The target was a HigB family toxin from cyanobacteria (Cyanophyceae), the toxin half of a type II toxin-antitoxin system. The sequence used may represent one domain of the protein.

Target sequence: MELRRKAQLRKDAGKHGDTKKVIESWIEVIDNSDWNDITKVRETYPSADYVNGKTVFNIKGNSYRLITIIDYSLKLVVYVTFLTHADYDKYQF

The site lay largely on strands, which supplied the nonpolar Ile69, Ile70, Leu76, Val78 and Val80 along with Arg4, Tyr50, Lys54 and Asp71. Ser73 and Leu74 were helical, while loops contributed Arg5, Asn52, Gly53 and the C-terminal Tyr91, Gln92 and Phe93.

The binder was a 114-residue nanobody, which met this site with its three variable loops (CDR1 to CDR3) and part of its framework.

Starting nanobody: DVQLQESGGGLVQAGGSLRLSCAASGSVSSFLIMGWWRQAPGKEREFVARINRKGKIYLADSVKGRFTISIDSAENTLALQMNRLKPEDTAVYYCFALDDDEYWGQGTQVTVSS

Modelled complex:
């Protein structure tokens, strides 16, 4: 998959002192992935969910949500926003 | 610097049709994805439809079979054809475009009377 907006992801997640390692690992997985659908995504990230046109990843268990748009025909993952659990409860898709 | 402007909203009776258009200040072919979201009063913003640069279409289940999304390269517009409209389709409809950044229009009101 091609991951877009990596610099913005690193900036947003970097506001939290405990995310650097897990976010770099997530970026590496996306860069080396070739997913055809959400079922394939869930083989690596079982808690990944398709909500209101976007794909949501759990980061550090339930501590954070990483919001993306995934287009499988373009092999494209676009980073949208990085949220705490509390912010996700208020997030408008 | 991309600007999106929706048009075609209005009042329509249930069972009727409307066609929304979204004009872009840049070429519509430059975006990876374009689409529509909507927001009803007191509700969360809801995905409606998107189309990618290869012409692949994704629709929300609530509008499948009733709504059609297309790009008109000659007019440089994104369109949403809305058929068999229901009162629950009443919302502000927002045009969306994506390249490296997200761009949103100001919205156009669609009101479906029973």
């Amino acid at each position: 998959m091609e991951l877009r907006r990596k610099a913005q992801l690193r900036k947003d997640a970097g506001k939290h002192g405990d995310t650097k390692k897990v976010i770099e690992s997530w970026i590496e997985v996306i860069d080396n992935s070739d997913w055809n659908d959400i079922t394939k995504v869930r083989e690596t990230y079982p808690s990944a969910d398709y909500v209101n046109g976007k794909t949501v990843f759990n980061i550090k268990g339930n501590s954070y949500r990483l919001i993306t748009i995934i287009d499988y025909s373009l092999k494209l993952v676009v980073y949208v926003t990085f949220l705490t659990h509390a912010d996700y409860d208020k997030y408008q898709f | 610097d991309v600007q999106l402007q929706e048009s075609g909203g209005g009042l329509v009776q249930a069972g009727g049709s409307l066609r929304l258009s979204c004009a872009a200040s840049g070429s519509v072919s430059s975006f990876l994805i374009m689409g529509w979201w909507r927001q009803a009063p007191g509700k969360e913003r809801e995905f409606v439809a998107r189309i990618n640069r290869k012409g692949k279409i994704y629709l929300a289940d609530s509008v499948k079979g009733r709504f059609t999304i297309s790009i008109d390269s000659a007019e440089n517009t994104l369109a949403l054809q809305m058929n068999r409209l229901k009162p629950e389709d009443t919302a502000v409809y927002y045009c969306f475009a994506l390249d490296d950044d997200e761009y949103w229009g100001q919205g156009t009101q669609v009101t479906v009377s029973s």

Residues are numbered sequentially along each chain, without an antibody numbering scheme, and all mutations were in the nanobody. Every structure was computed and every effect came from comparing predicted interfaces, so nothing here was measured. Each design was built on the current lead, initially the starting nanobody, and compared with it.

## Design 1: positions 50 and 52

R50T+N52F, both in CDR2, made computed binding go down sharply. The nanobody's Arg50 had formed a salt bridge with target Asp71 and a hydrogen bond to the Ile70 backbone, while its Asn52 had hydrogen-bonded to target Asp71 and Ser73. The variant could not be placed reliably. Lost polar contacts were a plausible cause, but the two mutations could not be separated here.

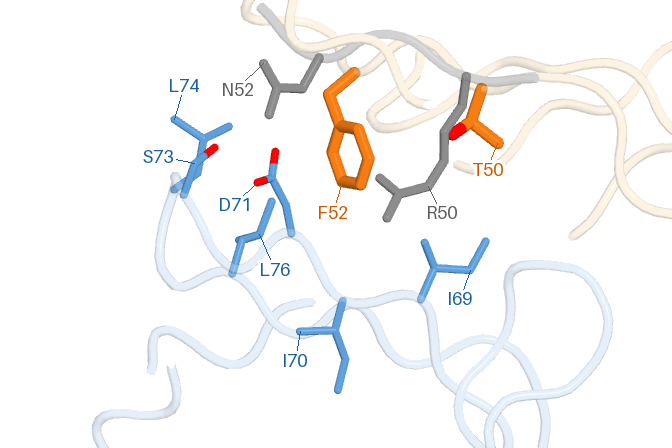
R50T+N52F near target Ile70, Asp71, Ser73 and Leu74, with old side chains gray, new ones orange and target residues blue. These views use one predicted model apiece and draw its polar contacts as dashes; the discussion ignores those that don't recur across predictions.

## Design 2: position 32

The predicted effect of L32R was strongly negative. Leu32, in CDR1, had rested against target Leu76, and with arginine there was no dependable pose. A positive charge probably suited neither that nonpolar surface nor the target's nearby Arg4.

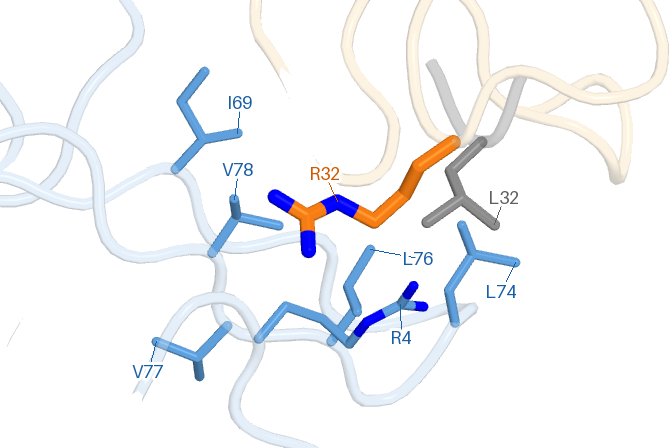
L32R, laid onto the earlier pose, near target Arg4, Leu74, Leu76 and Val78.

## Design 3: position 33

I33N ranked far lower. Ile33, also in CDR1, had only grazed target Ile69 and Asp71, so its contacts did little to explain why the pose became uncertain. Its nonpolar bulk may have supported the nanobody's own binding surface.

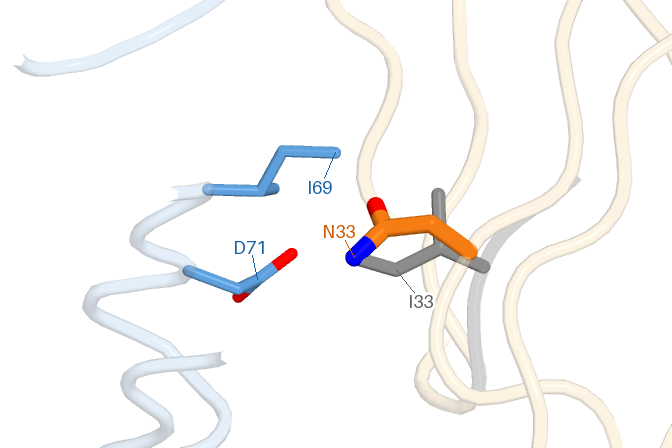
I33N, laid onto the earlier pose, beside target Ile69 and Asp71.

## Design 4: position 58

Y58W was expected to reduce affinity. Tyr58, in CDR2, had lain against target Asp71. The larger indole may have fitted poorly beside that acid, though without a trustworthy pose this remained a guess.

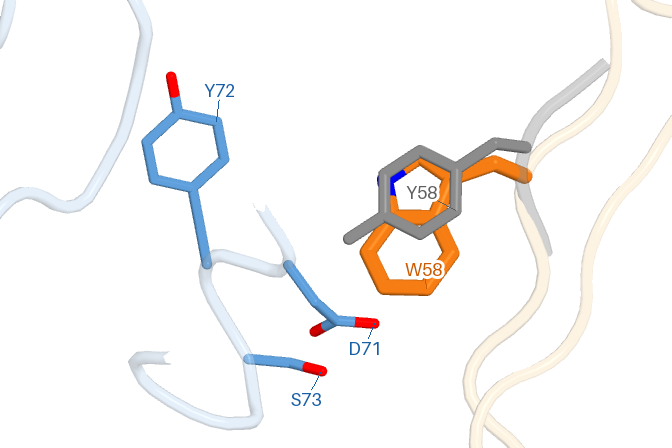
Y58W near target Asp71, Tyr72 and Ser73.

## Design 5: position 52

With N52F alone, the modelled interface deteriorated badly. The nanobody's Asn52 had hydrogen-bonded to target Asp71 and Ser73 while packing against Asp71 and Leu74. Phenylalanine is bulkier and cannot make those bonds, which probably explained the absence of a credible pose. This mutation was thus enough for a loss like that of design 1, leaving the effect of R50T unknown.

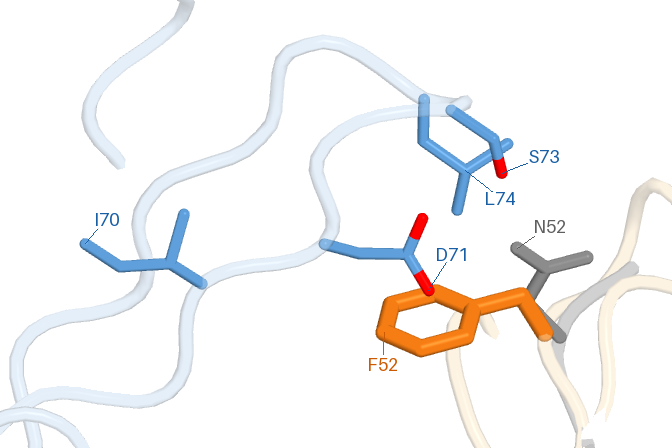
N52F, laid onto the earlier pose, near target Asp71, Ser73 and Leu74.

## Design 6: position 53

R53L left computed binding essentially unchanged. Both arginine and leucine at this CDR2 position leaned on target Leu74, suggesting that the contact needed only a stretch of hydrocarbon. A salt bridge also appeared between nanobody Glu102 and target Lys54, without net benefit. The starting nanobody remained the current lead.

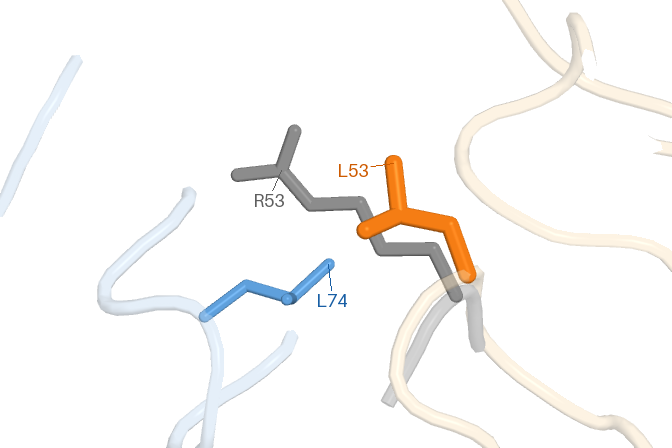
R53L beside target Leu74.

## Design 7: position 33

For I33G, the predicted effect was heavily negative. Removing the side chain cost only glancing contact with target Ile69 and Asp71, yet no reliable pose remained. Together with I33N, this pointed to a structural need for nonpolar volume here.

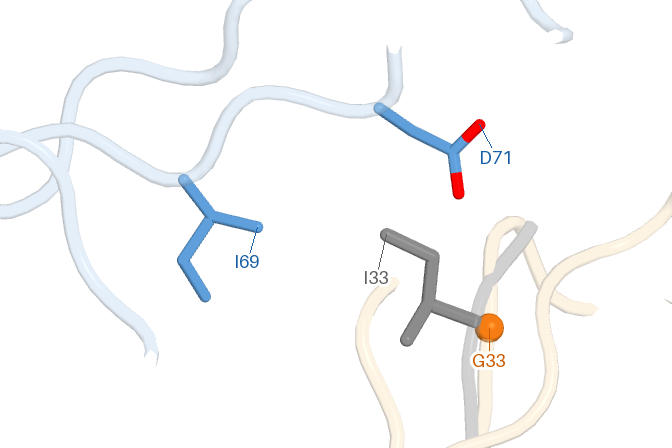
I33G, laid onto the earlier pose, near target Ile69 and Asp71.

## Design 8: positions 32 and 58

L32W+Y58E ranked higher and became the current lead. Where Leu32 had packed only on target Leu76, Trp32 spread across Arg4, Leu76 and Val78, as a broad ring can over nonpolar and arginine side chains. Glu58 gave up tyrosine's contact with target Asp71 and hydrogen-bonded to the target's Tyr50.

The neighbours adjusted too. Nanobody Ile33 settled against target Asp71, Leu98 reached target Ile69, and Arg50 exchanged its salt bridge to target Asp71 for a hydrogen bond to the Gly53 backbone. Neither mutation was tested alone, so the credit belonged to the pair.

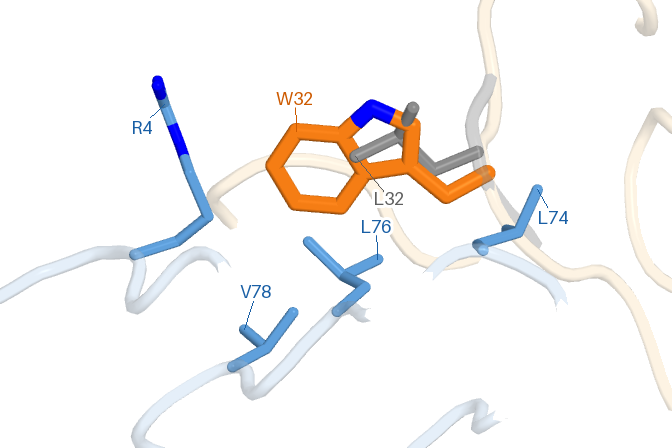
L32W near target Arg4, Leu74, Leu76 and Val78.

## Design 9: positions 33 and 54

I33M+K54V had no appreciable predicted effect, and neither mutation was kept. Met33 packed on target Ile69 instead of Asp71, and Val54, in CDR2, touched target Leu74 as the lysine had. Nanobody Arg50 lost its bond to the target's Ile70 backbone. Unlike asparagine or glycine, methionine preserved nonpolar bulk at position 33, which may explain the tolerance, although opposing effects could have cancelled.

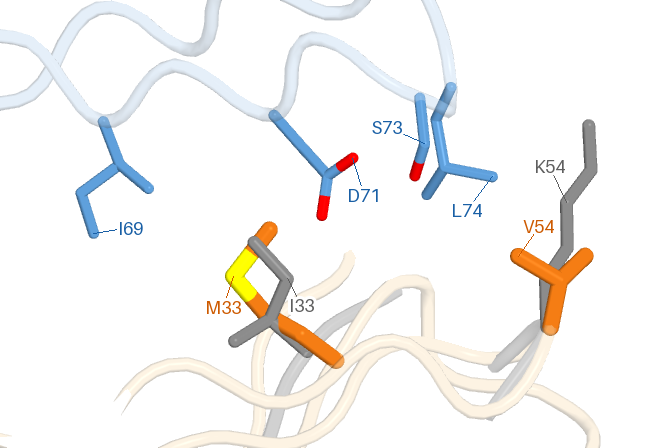
I33M+K54V near target Ile69, Asp71, Ser73 and Leu74.

## Design 10: position 98

Computed binding went down steeply with L98G. Leu98, in CDR3, had spanned target Ile69 and Val78, and the glycine variant had no convincing placement. It presumably left that hydrophobic patch uncovered and may also have loosened the loop.

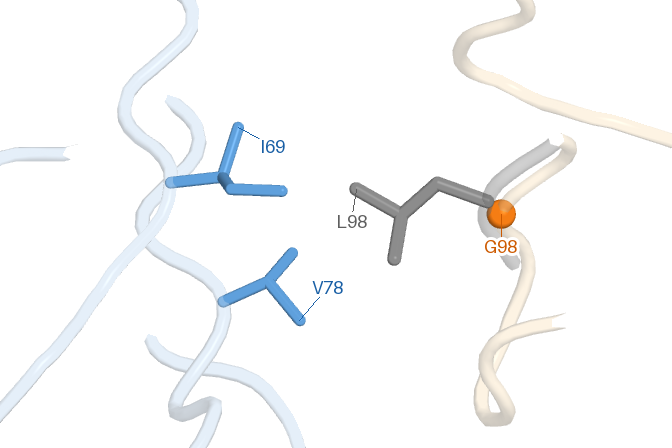
L98G near target Ile69 and Val78.

## Design 11: position 98

L98V ranked lower. Valine still touched target Val78 but fell short of Ile69. Nanobody Trp32 shifted from target Val78 to Leu74, Ile33 left target Asp71, and Arg50 lost its bond to the target's Ile70 backbone. The penalty was milder than with glycine, suggesting that hydrophobic character helped but leucine's reach also mattered.

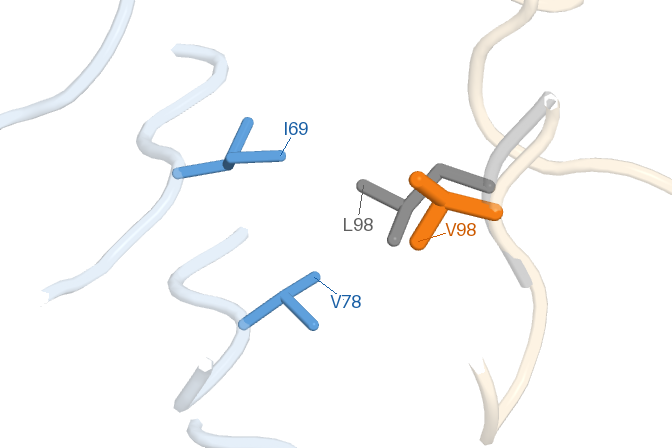
L98V near target Ile69 and Val78.

## Design 12: position 50

R50Y was expected to enhance affinity, and it joined the current lead. The nanobody's Arg50 had been hydrogen-bonding to the backbone of target Gly53 and Ile70, whereas the tyrosine bonded to Asp71. Its rigid ring may have presented a hydroxyl well to that carboxylate. The gain came even though nanobody Ile33 lost its packing on target Asp71 and Glu58 its bond to the target's Tyr50.

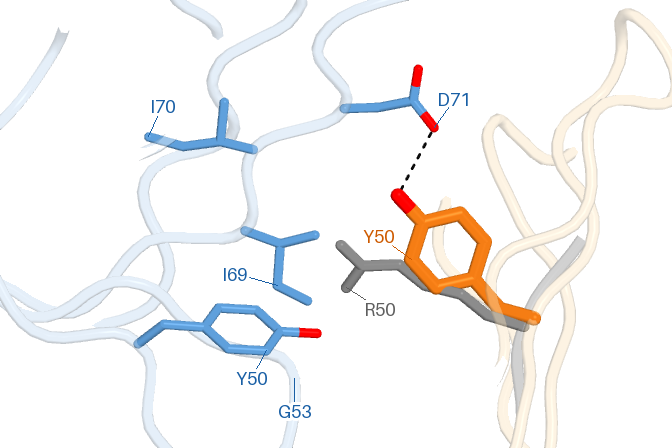
R50Y near target Tyr50, Gly53, Ile70 and Asp71.

## Design 13: positions 50 and 98

The modelled interface deteriorated severely under Y50H+L98P, and no pose could be trusted. Histidine is shorter than the tyrosine that had reached target Asp71. Proline constrains the backbone and lacks the leucine's reach across target Ile69 and Val78. Either mutation, or both, could have been responsible.

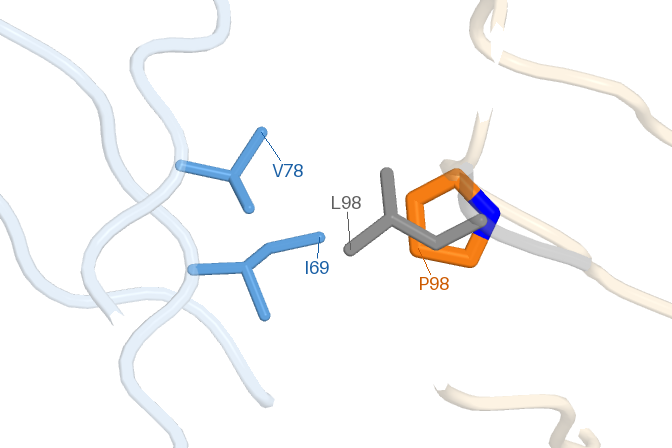
L98P, laid onto the earlier pose, near target Ile69 and Val78.

## Design 14: position 96

With F96Y, computed binding went up, and this design became the current lead. The CDR3 ring packed on target Ile69 both before and after, and the added hydroxyl showed no hydrogen bond to the target. Elsewhere, nanobody Ile33 gained packing on Ile69 and Asp101 formed a salt bridge with target Arg5. The benefit may therefore have been indirect, through a small resettling of the loops.

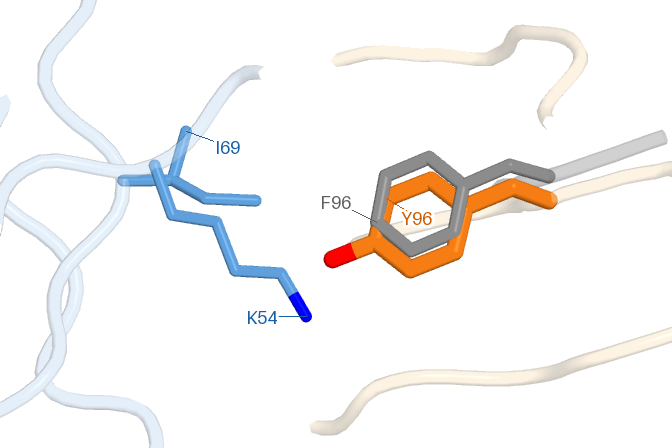
F96Y near target Lys54 and Ile69.

## Design 15: positions 98 and 100

L98V+D100S was expected to reduce affinity greatly. Val98 again kept target Val78 and lost Ile69. Asp100, in CDR3, had packed against target Arg4 and Arg5, with a salt bridge to the former and a backbone hydrogen bond to the latter, but serine merely brushed Arg5. Nanobody Glu102 also left target Val80. L98V alone had cost less, on an earlier lead, which hinted that removing the acid added to the damage.

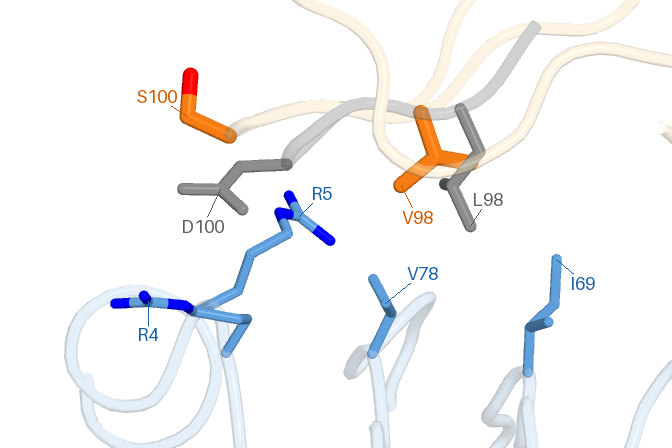
L98V+D100S near target Arg4, Arg5, Ile69 and Val78.

## Design 16: position 50

Y50F had a large negative predicted effect. Without the hydroxyl, the hydrogen bond to target Asp71 vanished and the ring only skimmed the target's Tyr50, Gly53 and Asp71. Nanobody Ile33 lost its packing on target Ile69, as did Asp100 on Arg4 and Arg5. Hydrogen bonds gained from nanobody Phe47 to target Asn52 and from Glu58 to target Tyr50 did not compensate. Since arginine had also served here, the position seemed to need a long hydrogen-bond donor.

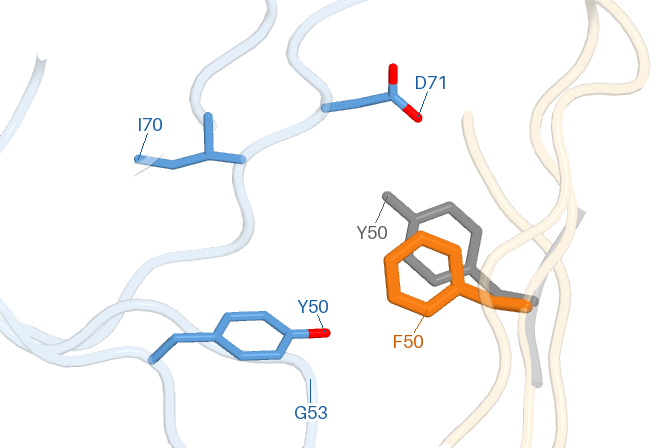
Y50F near target Tyr50, Gly53, Ile70 and Asp71.

## Design 17: position 52

N52H ranked much lower, and the pose shifted. The asparagine's bonds to target Asp71 and Ser73 gave way to faint histidine contacts with Asp71, Leu76 and Val78. Nanobody Tyr50 lost its bond to target Asp71, framework Gln39 lost its bond to target Gln92, and Glu58 came unfavourably close to the like-charged Asp71. Trp32 moved off target Leu76 and onto Arg5, and Leu98 reached target Val80. As with phenylalanine, a ring apparently could not replace the compact amide.

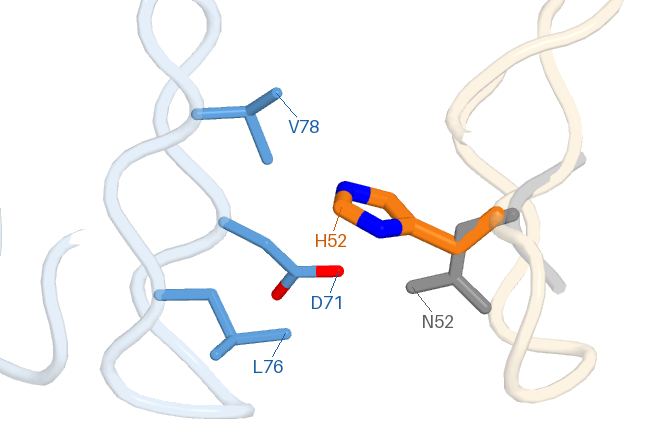
N52H, with the old binder laid onto the new pose, near target Asp71, Leu76 and Val78.

## Design 18: position 32

W32G sent computed binding far down. Trp32 had covered target Arg4 and Leu76, and the glycine variant could not be positioned with confidence. Considered alongside leucine and arginine, this suggested a need for a sizeable hydrophobic side chain.

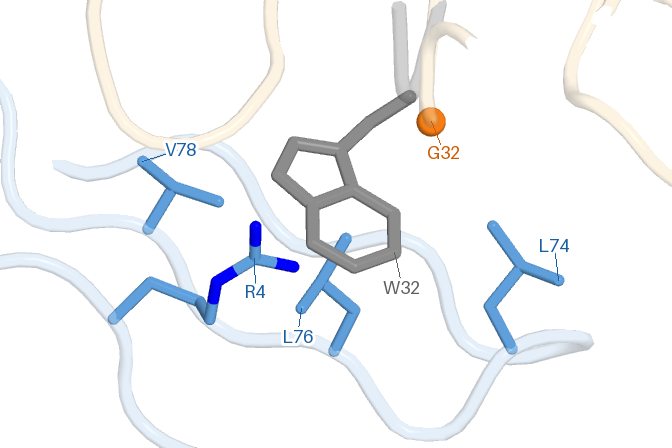
W32G near target Arg4, Leu74, Leu76 and Val78.

## Design 19: positions 50 and 100

Y50L+D100Q caused the modelled interface to deteriorate markedly. Leu50 could not bond to target Asp71 and scarcely reached Gly53. Gln100 retained the backbone hydrogen bond to target Arg5 but lost the packing and the Arg4 salt bridge. Nanobody Asp101 and Glu102 also lost their contacts with target Arg5 and Val80, respectively. Trp32 regained target Val78 and Glu58 bonded to target Tyr50, to little avail. Both mutations removed polar interactions, and their shares of the loss were unresolved.

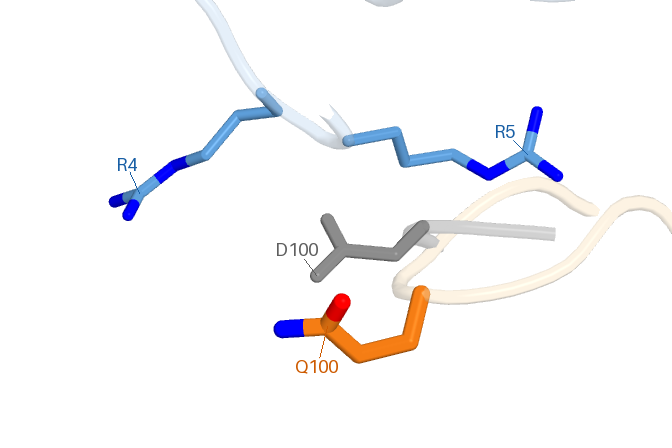
D100Q near target Arg4 and Arg5.

## The final design and the target's preferences

Design 14 was the best overall. It carried L32W+R50Y+Y58E+F96Y, ranked far higher than the starting nanobody and had a confidently predicted interface.

Final nanobody: DVQLQESGGGLVQAGGSLRLSCAASGSVSSFWIMGWWRQAPGKEREFVAYINRKGKIELADSVKGRFTISIDSAENTLALQMNRLKPEDTAVYYCYALDDDEYWGQGTQVTVSS

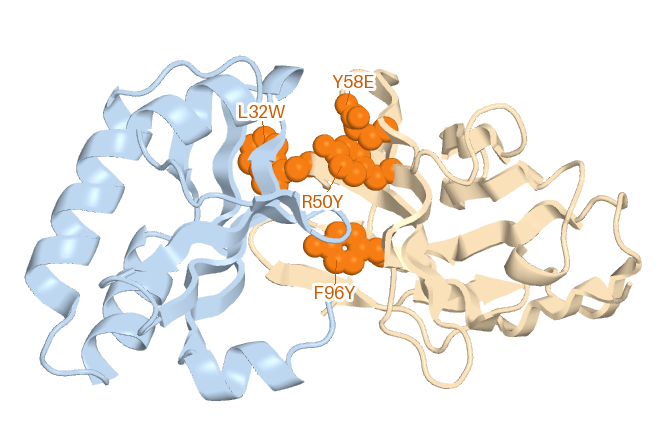
The whole final complex, with the target pale blue, the nanobody pale orange and side chains that differ from the start as orange spheres.

Around target Asp71 and Ser73, the predictions favoured well-placed hydrogen-bond donors: asparagine at nanobody position 52 and tyrosine, ahead of arginine, at 50. Over target Ile69, Leu76 and Val78 they favoured substantial nonpolar groups, with tryptophan at nanobody position 32, isoleucine or perhaps methionine at 33, tyrosine at 96 and leucine at 98. Trp32 entered together with Glu58, so their separate values remained uncertain.

The target's basic Arg4, Arg5 and Lys54 paired with nanobody Asp100, Asp101 and Glu102, respectively. The predictions favoured keeping the acid at 100, although it was never changed alone. Framework residues Trp37, Gln39, Arg45, Phe47 and Trp104 met target Asn52, Gly53, Gln92 and Phe93 but went untested. Nanobody positions 53 and 54, against target Leu74, appeared more permissive.

The predictions argued against arginine or glycine at nanobody position 32, asparagine or glycine at 33, loss of the donor at 50, a ring at 52, tryptophan at 58 and a shorter side chain at 98. Overall, they favoured a binder that covered the hydrophobic strands, supplied hydrogen bonds to target Asp71 and set acidic residues against the neighbouring positive charges.